# Designing a minibinder for a Natrialbaceae UPF0058 family protein

Target sequence: MKKQSLVYMHGLLVQIRNELRDCGDVPADAYGEYDERNVSPMSVHRRKGAHGEAIGLLGEGILRTIAHQRDENELEKRERPLPSRVDGWELPDQ

Starting binder, the initial reference: DDDFLELRPAGAPDPAGAPSLRLELNGPPPDDPSYADFHLIFRDKDGEVTERIARLPLLDPDDPEEWFRQLRAEAREIVRELNQ

In silico complex, binder last:
């Protein structure tokens, strides 16, 4: 993969992470290894291998965050009573 | 010919039972550095797919803040679709 493409993907992934943090909970340590690498999309002087390693860590954190937030959304749906379909009438069996 | 990145949880033995995120750049970056196209494909644990295709500006080293703003706007749409 070209370095320019890695930098571009790295930038998009960072913004996805930032938005996920704003929208909901983030699992503990999802981004700790990424942060330790101290490589940002603007680290244009770093070699493409460093960007590739950072992208891998960031992507795993993003996947964990998406799964966590989707599980919370499913749990919230189960915990809320469904609105009555017609003001409390029981639904017929399909 | 296309550049892509595919991310999956570490140690997942069955791709059909694990979530994945794939990013593709559609073709090489343009000779004119105005934009790059990307294709985001998220597959959840149940095999349902969320796809998004967008055109975003390339990094302008003299104005990286505009690049980040446009990436963030796209990221908001992506996350909204992922959290449905």
């Amino acid at each position: 993969m070209k370095k320019q493409s890695l930098v571009y993907m790295h930038g998009l992934l960072v913004q996805i992470r930032n938005e996920l943090r704003d929208c909901g909970d983030v699992p503990a340590d999802a981004y700790g290894e990424y942060d330790e690498r101290n490589v940002s999309p603007m680290s244009v002087h770093r070699r493409k291998g460093a960007h590739g390693e950072a992208i891998g860590l960031l992507g795993e954190g993003i996947l964990r965050t998406i799964a966590h937030q989707r599980d919370e959304n499913e749990l919230e749906k189960r915990e809320r009573p469904l609105p009555s379909r017609v003001d409390g009438w029981e639904l017929p069996d399909q | 010919d296309d550049d892509f990145l595919e991310l999956r949880p570490a140690g997942a033995p069955d791709p059909a039972g694990a979530p994945s995120l794939r990013l593709e750049l559609n073709g090489p970056p343009p000779d004119d550095p105005s934009y790059a196209d990307f294709h985001l494909i998220f597959r959840d644990k149940d095999g349902e797919v969320t796809e998004r295709i967008a055109r975003l500006p390339l990094l302008d080293p003299d104005d990286p803040e505009e690049w980040f703003r446009q990436l963030r706007a796209e990221a908001r749409e992506i996350v909204r679709e992922l959290n449905q």

All structures and binding effects here are computed rather than measured, and could be mistaken.

## L21→Y/D44→F/L59→I/R72→E

Problem: Evaluate how L21→Y/D44→F/L59→I/R72→E affects this binder compared with the reference.

Solution: It probably underperforms the reference. On the binder's helix, R72 forms salt bridges with target E19 and D22, which the negatively charged E72 cannot. Strand residue 44 likewise gives up its salt bridge to target R70. Y21 settles against target L63 and loop residue 59 shifts from target M42 to Y8, but these contacts apparently cannot offset the lost charge pairs.

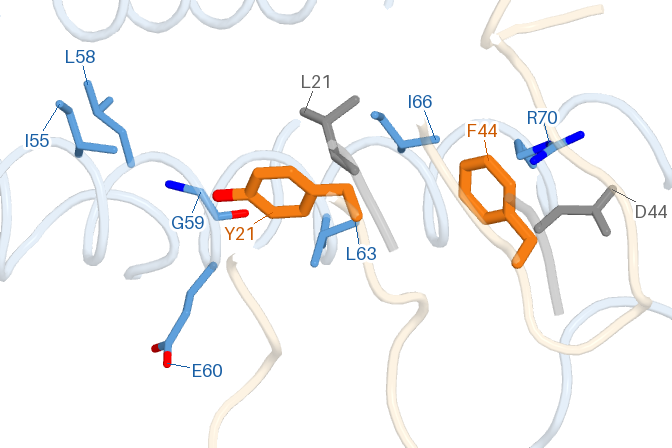
L21→Y and D44→F near target L63, I66 and R70, with old side chains gray, new ones orange and target residues blue. Dashes in these pictures mark polar contacts in a single prediction; only those that persist from model to model count as bonds in the text.

## D3→N/L5→Q/P57→L/L82→E

Problem: Evaluate the effect of D3→N/L5→Q/P57→L/L82→E on affinity for the target.

Solution: Predicted affinity falls sharply, and the binder cannot be placed reliably. In the reference, strand residue L5 rests on target M9 and I55, and helix residue L82 on target I66. Making both polar plausibly spoils these hydrophobic contacts, though any of the substitutions could contribute.

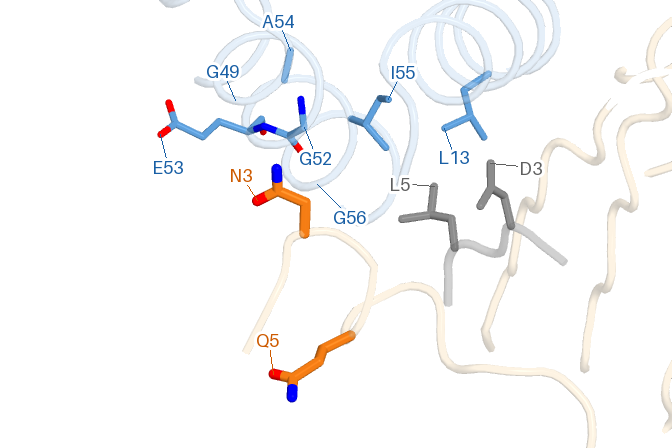
D3→N and L5→Q, laid onto the reference pose, near target L13 and I55.

## L25→P/L56→Y/R72→K

Problem: Could L25→P/L56→Y/R72→K cost the binder some of its grip?

Solution: Yes, the modelled grip loosens. Binder K72 keeps the positive charge but not the salt bridges to target E19 and D22, perhaps because lysine is shorter. In the sheet, Y56 moves from target Y8 to L12, and P25 largely loses leucine's contacts with target S5, Y8 and M9. Proline also lacks the backbone NH used in strand pairing.

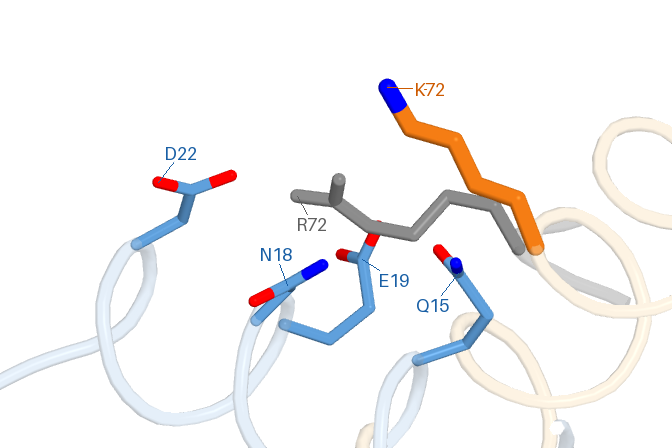
R72→K beside target Q15, N18, E19 and D22.

## P29→H

Problem: Classify the effect of P29→H on binding as increased, decreased or unchanged.

Solution: Essentially unchanged, by prediction. Neither proline nor histidine at this binder loop position makes lasting contact with the target, which probably explains the tolerance. The reference keeps P29.

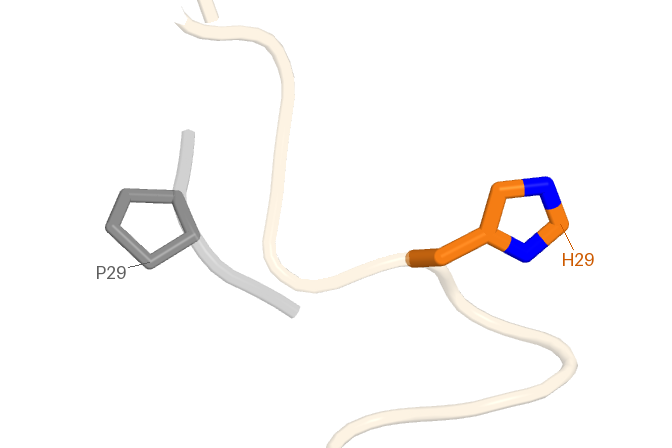
P29→H, with the old binder laid onto the new pose and no target residue close enough to draw.

## P28→E/D44→E/I78→L/L82→F

Problem: Is the P28→E/D44→E/I78→L/L82→F variant worse at binding than the reference?

Solution: Yes, it is predicted to be far worse. The substituted sites hardly explain why: binder E44 still pairs with target R70, F82 still meets target I66, L78 slides from target I16 to L12, and loop residue 28 stays off the interface. Elsewhere, binder D3 loses its hold on target M1 and S5.

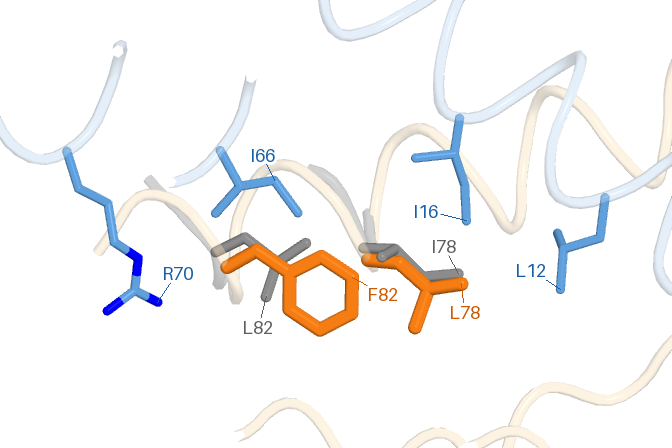
L82→F and I78→L beside target L12, I16, I66 and R70.

## L7→S/L25→M/P57→A

Problem: Evaluate how L7→S/L25→M/P57→A affects this binder compared with the reference.

Solution: It is expected to fall behind. In the binder's sheet, S7 still touches target G59 but offers little hydrophobic surface, M25 loses target M9, and A57 drifts from target Y8. The unchanged binder R72 also loses its salt bridges, so the cost may lie partly away from the substitutions.

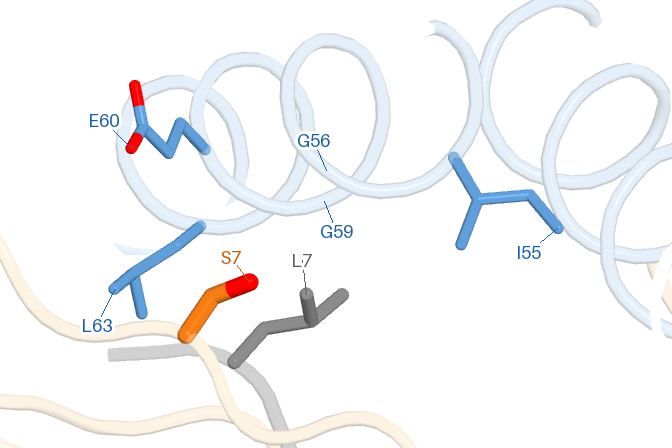
L7→S near target I55, G59 and L63.

## A36→D/D44→Y/F68→M/I78→M

Problem: Evaluate the effect of A36→D/D44→Y/F68→M/I78→M on affinity for the target.

Solution: Computed affinity decreases. On the binder's helix, M68 retains target M42, and M78 reaches target L12 as well as I16. The strand substitutions look likelier to hurt: D36 puts a charge against target Y8, and Y44 lies along target A67 and R70 without aspartate's salt bridge.

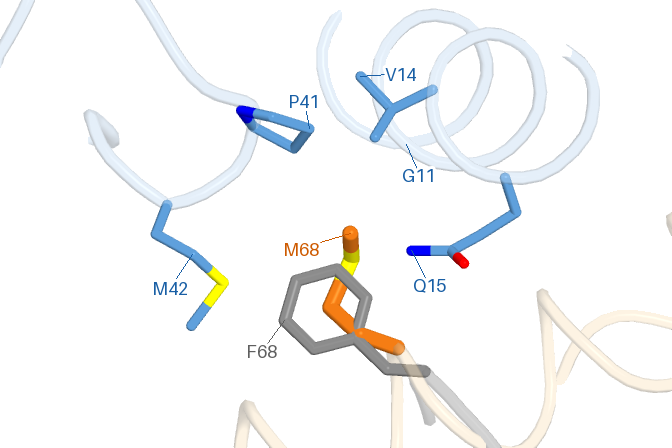
F68→M beside target G11, V14, P41 and M42.

## N83→Q

Problem: Could N83→Q cost the binder some of its grip?

Solution: No, the predicted grip stays about the same. At the end of the binder's helix, the longer amide keeps the hydrogen bond to target Q69. A backbone hydrogen bond to target N73 disappears at little apparent cost. The reference keeps N83.

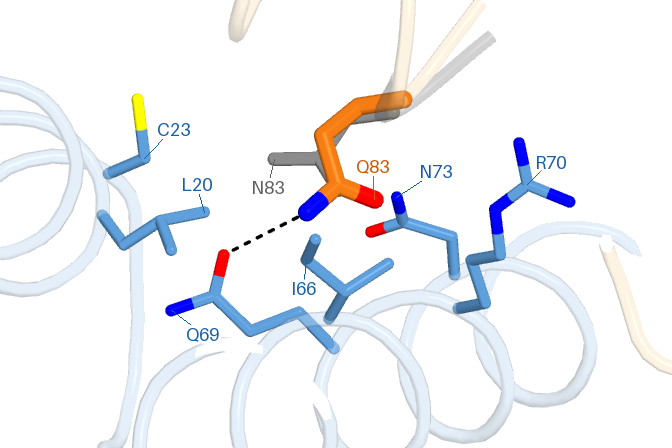
N83→Q near target Q69, R70 and N73.

## L7→Y/R8→T/A75→H/R76→K

Problem: Classify the effect of L7→Y/R8→T/A75→H/R76→K on binding as increased, decreased or unchanged.

Solution: Greatly decreased, in the prediction. Binder Y7 gains a hydrogen bond to the backbone of target I55, and residue 8 stays peripheral, but the helix loosens. A75 fits against target Q15 and I16, whereas the bulkier H75 makes only glancing contact and may push the helix away. Binder K76 loses the salt bridge to target E19, and R72 loses its charge pairs too.

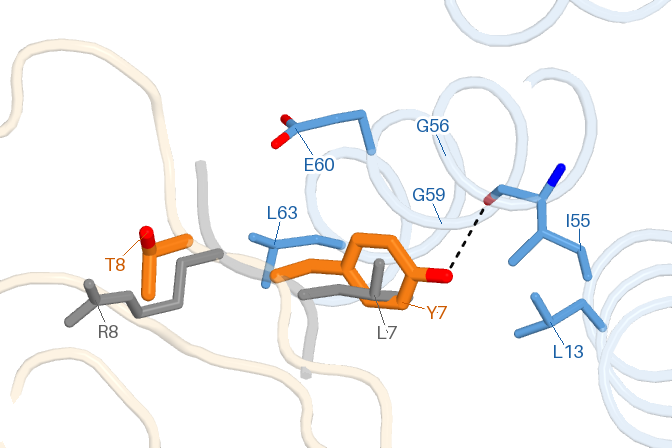
L7→Y and R8→T near target I55, G59, E60 and L63.

## S20→T/F42→Y/L59→F/N83→L

Problem: Is the S20→T/F42→Y/L59→F/N83→L variant worse at binding than the reference?

Solution: No, it is predicted to be better, and becomes the reference. Binder L83 trades a hydrogen bond to target Q69 for packing against target L20, C23 and Q69. Loop residue F59 leaves target M42 for Y8 and V44, with a backbone hydrogen bond to Y8. In the sheet, Y42 adds target L63 to I66 and R70, while T20 remains marginal. Broader hydrophobic contact plausibly helps, though no single substitution can take the credit.

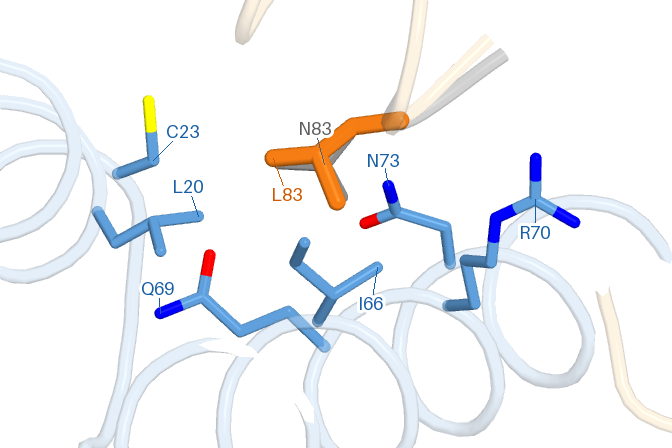
N83→L beside target L20, C23 and Q69.

## V79→I

Problem: Evaluate how V79→I affects this binder compared with the reference.

Solution: It probably does worse. Both side chains sit on target I16, E19 and L20, yet further along the binder's helix, F68 loses contact with target G11, V14 and Q15. Valine may already fill this site, leaving the extra methyl group to nudge the helix.

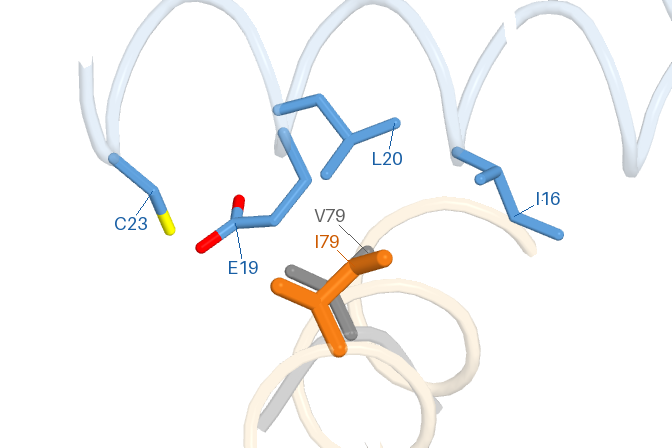
V79→I against target I16, E19 and L20.

## L25→A

Problem: Evaluate the effect of L25→A on affinity for the target.

Solution: Predicted affinity increases, making this the reference. Strand residue 25 gives up most of its contact with target S5 and Y8, but binder D3 gains target K2, including a backbone hydrogen bond, and binder L7 reaches target I55. A smaller side chain may let the sheet settle closer, without the backbone strain expected of proline.

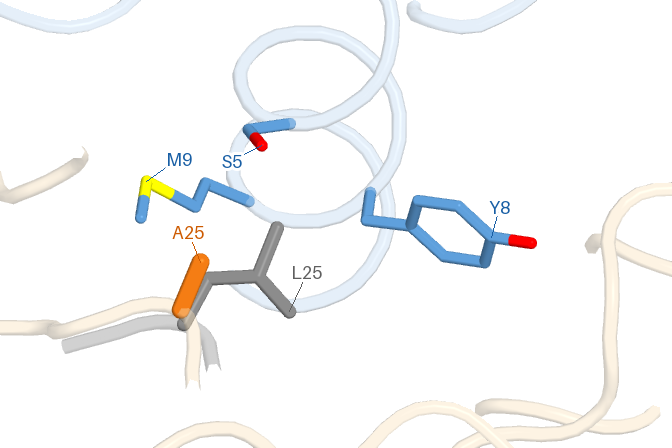
L25→A near target S5, Y8 and M9.

## F4→W/L5→V/L82→I

Problem: Could F4→W/L5→V/L82→I cost the binder some of its grip?

Solution: No, the modelled grip tightens, and all three substitutions enter the reference. Helix residue I82 regains contact with target I66. On the first strand, W4 only grazes the target, as phenylalanine did, and V5 keeps target M9 while losing M1, L6 and I55. The contacts do not clearly explain the gain, though valine's preference for strands may help.

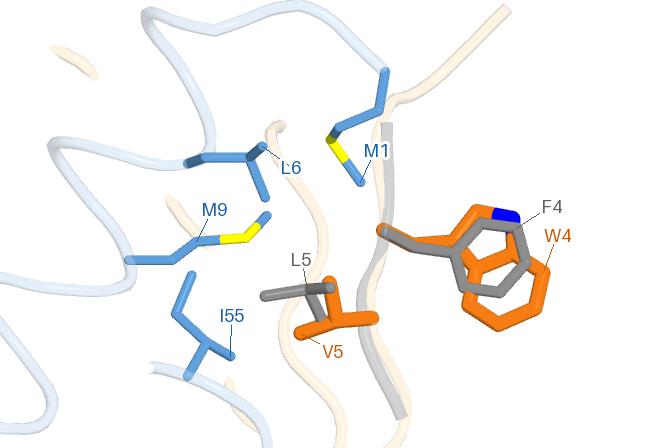
L5→V and F4→W near target M1, L6, M9 and I55.

## R8→D/L23→I/E65→R

Problem: Classify the effect of R8→D/L23→I/E65→R on binding as increased, decreased or unchanged.

Solution: Decreased, according to the prediction. Strand residue I23 keeps leucine's contacts with target M9 and L13, but helix residue 65 loses target M42. Binder D8 also places a negative charge near target E60, although that contact is faint. Either charge reversal could contribute.

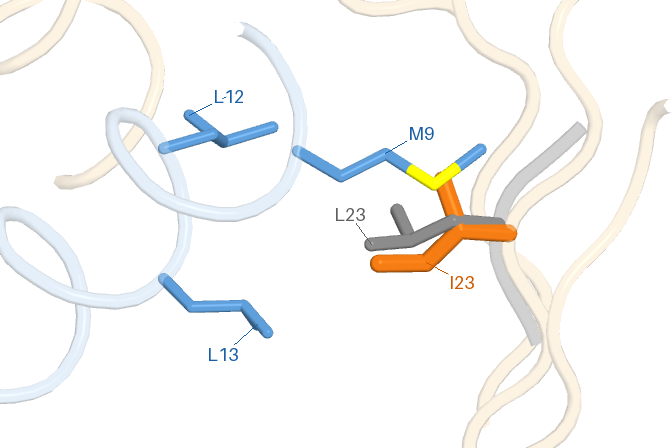
L23→I beside target M9, L12 and L13.

## E24→N

Problem: Is the E24→N variant worse at binding than the reference?

Solution: Yes, much worse by prediction. Strand residue 24 only brushes target M9 in either form, so its own contacts do not explain the drop. Binder D3 loses contact with target K2 and S5, suggesting an indirect shift in the sheet.

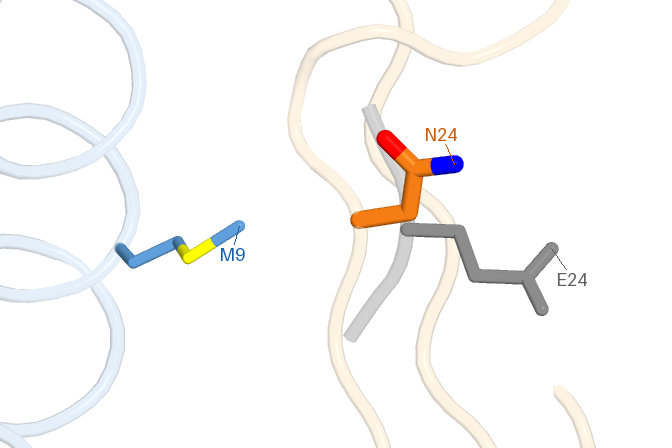
E24→N near target M9.

## F59→P

Problem: Evaluate how F59→P affects this binder compared with the reference.

Solution: It likely trails the reference. Proline in this binder loop still touches target Y8, but loses target V44 and the backbone hydrogen bond to Y8. Its short ring and missing backbone NH would account for both.

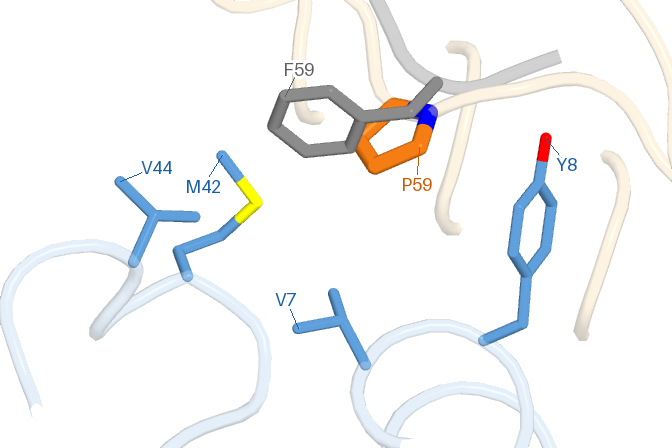
F59→P near target Y8, M42 and V44.

## D3→F/T20→L/R76→L

Problem: Evaluate the effect of D3→F/T20→L/R76→L on affinity for the target.

Solution: Affinity is expected to decrease. Near the binder's N terminus, F3 exchanges hydrogen bonds with target K2 and S5 for hydrophobic contact with target L6 and M9. Helix residue L76 still touches target E19 but cannot form a salt bridge, and binder L20 stays marginal. The lost polar pairings seem to outweigh the new packing.

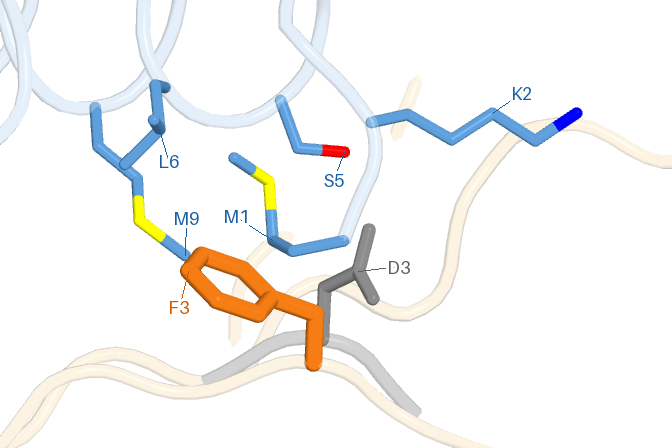
D3→F beside target M1, K2, S5, L6 and M9.

## What this target wants from a binder

The best design combines S20→T/F42→Y/L59→F/N83→L, L25→A and F4→W/L5→V/L82→I. It has a confidently modelled interface and is predicted to bind far better than the starting binder.

Final sequence: DDDWVELRPAGAPDPAGAPTLRLEANGPPPDDPSYADFHLIYRDKDGEVTERIARLPLFDPDDPEEWFRQLRAEAREIVREILQ

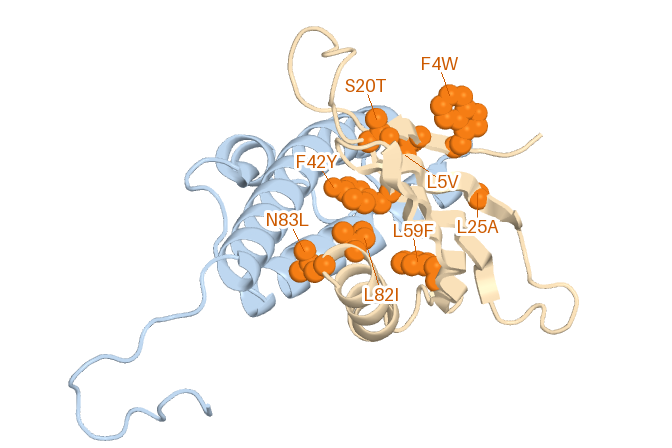
The final complex, with the target pale blue, the binder pale orange and side chains that differ from the start as orange spheres.

The predictions favor a broad hydrophobic face. Binder V5, L7, L23 and F38 cover target Y8, M9, L13 and I55. Aromatic binder residues F59, W67 and F68 cover the region around target Y8, V14 and M42. At the other end, binder Y42, I82 and L83 meet target L63, I66 and C23.

Polar partners complete the interface: arginines at binder 72 and 76 for target E19 and D22, an acidic residue at binder 44 for target R70, and binder D3 for target K2 and S5. Modest size appears to suit binder A25, A75 and V79.

The predictions argue against proline at binder 59, isoleucine at 79 and replacing E24 with asparagine. Less certainly, since these changes come in groups, they also disfavor breaking the salt bridges, proline at binder 25, bulk at 75, and polar side chains at 5, 7 or 82.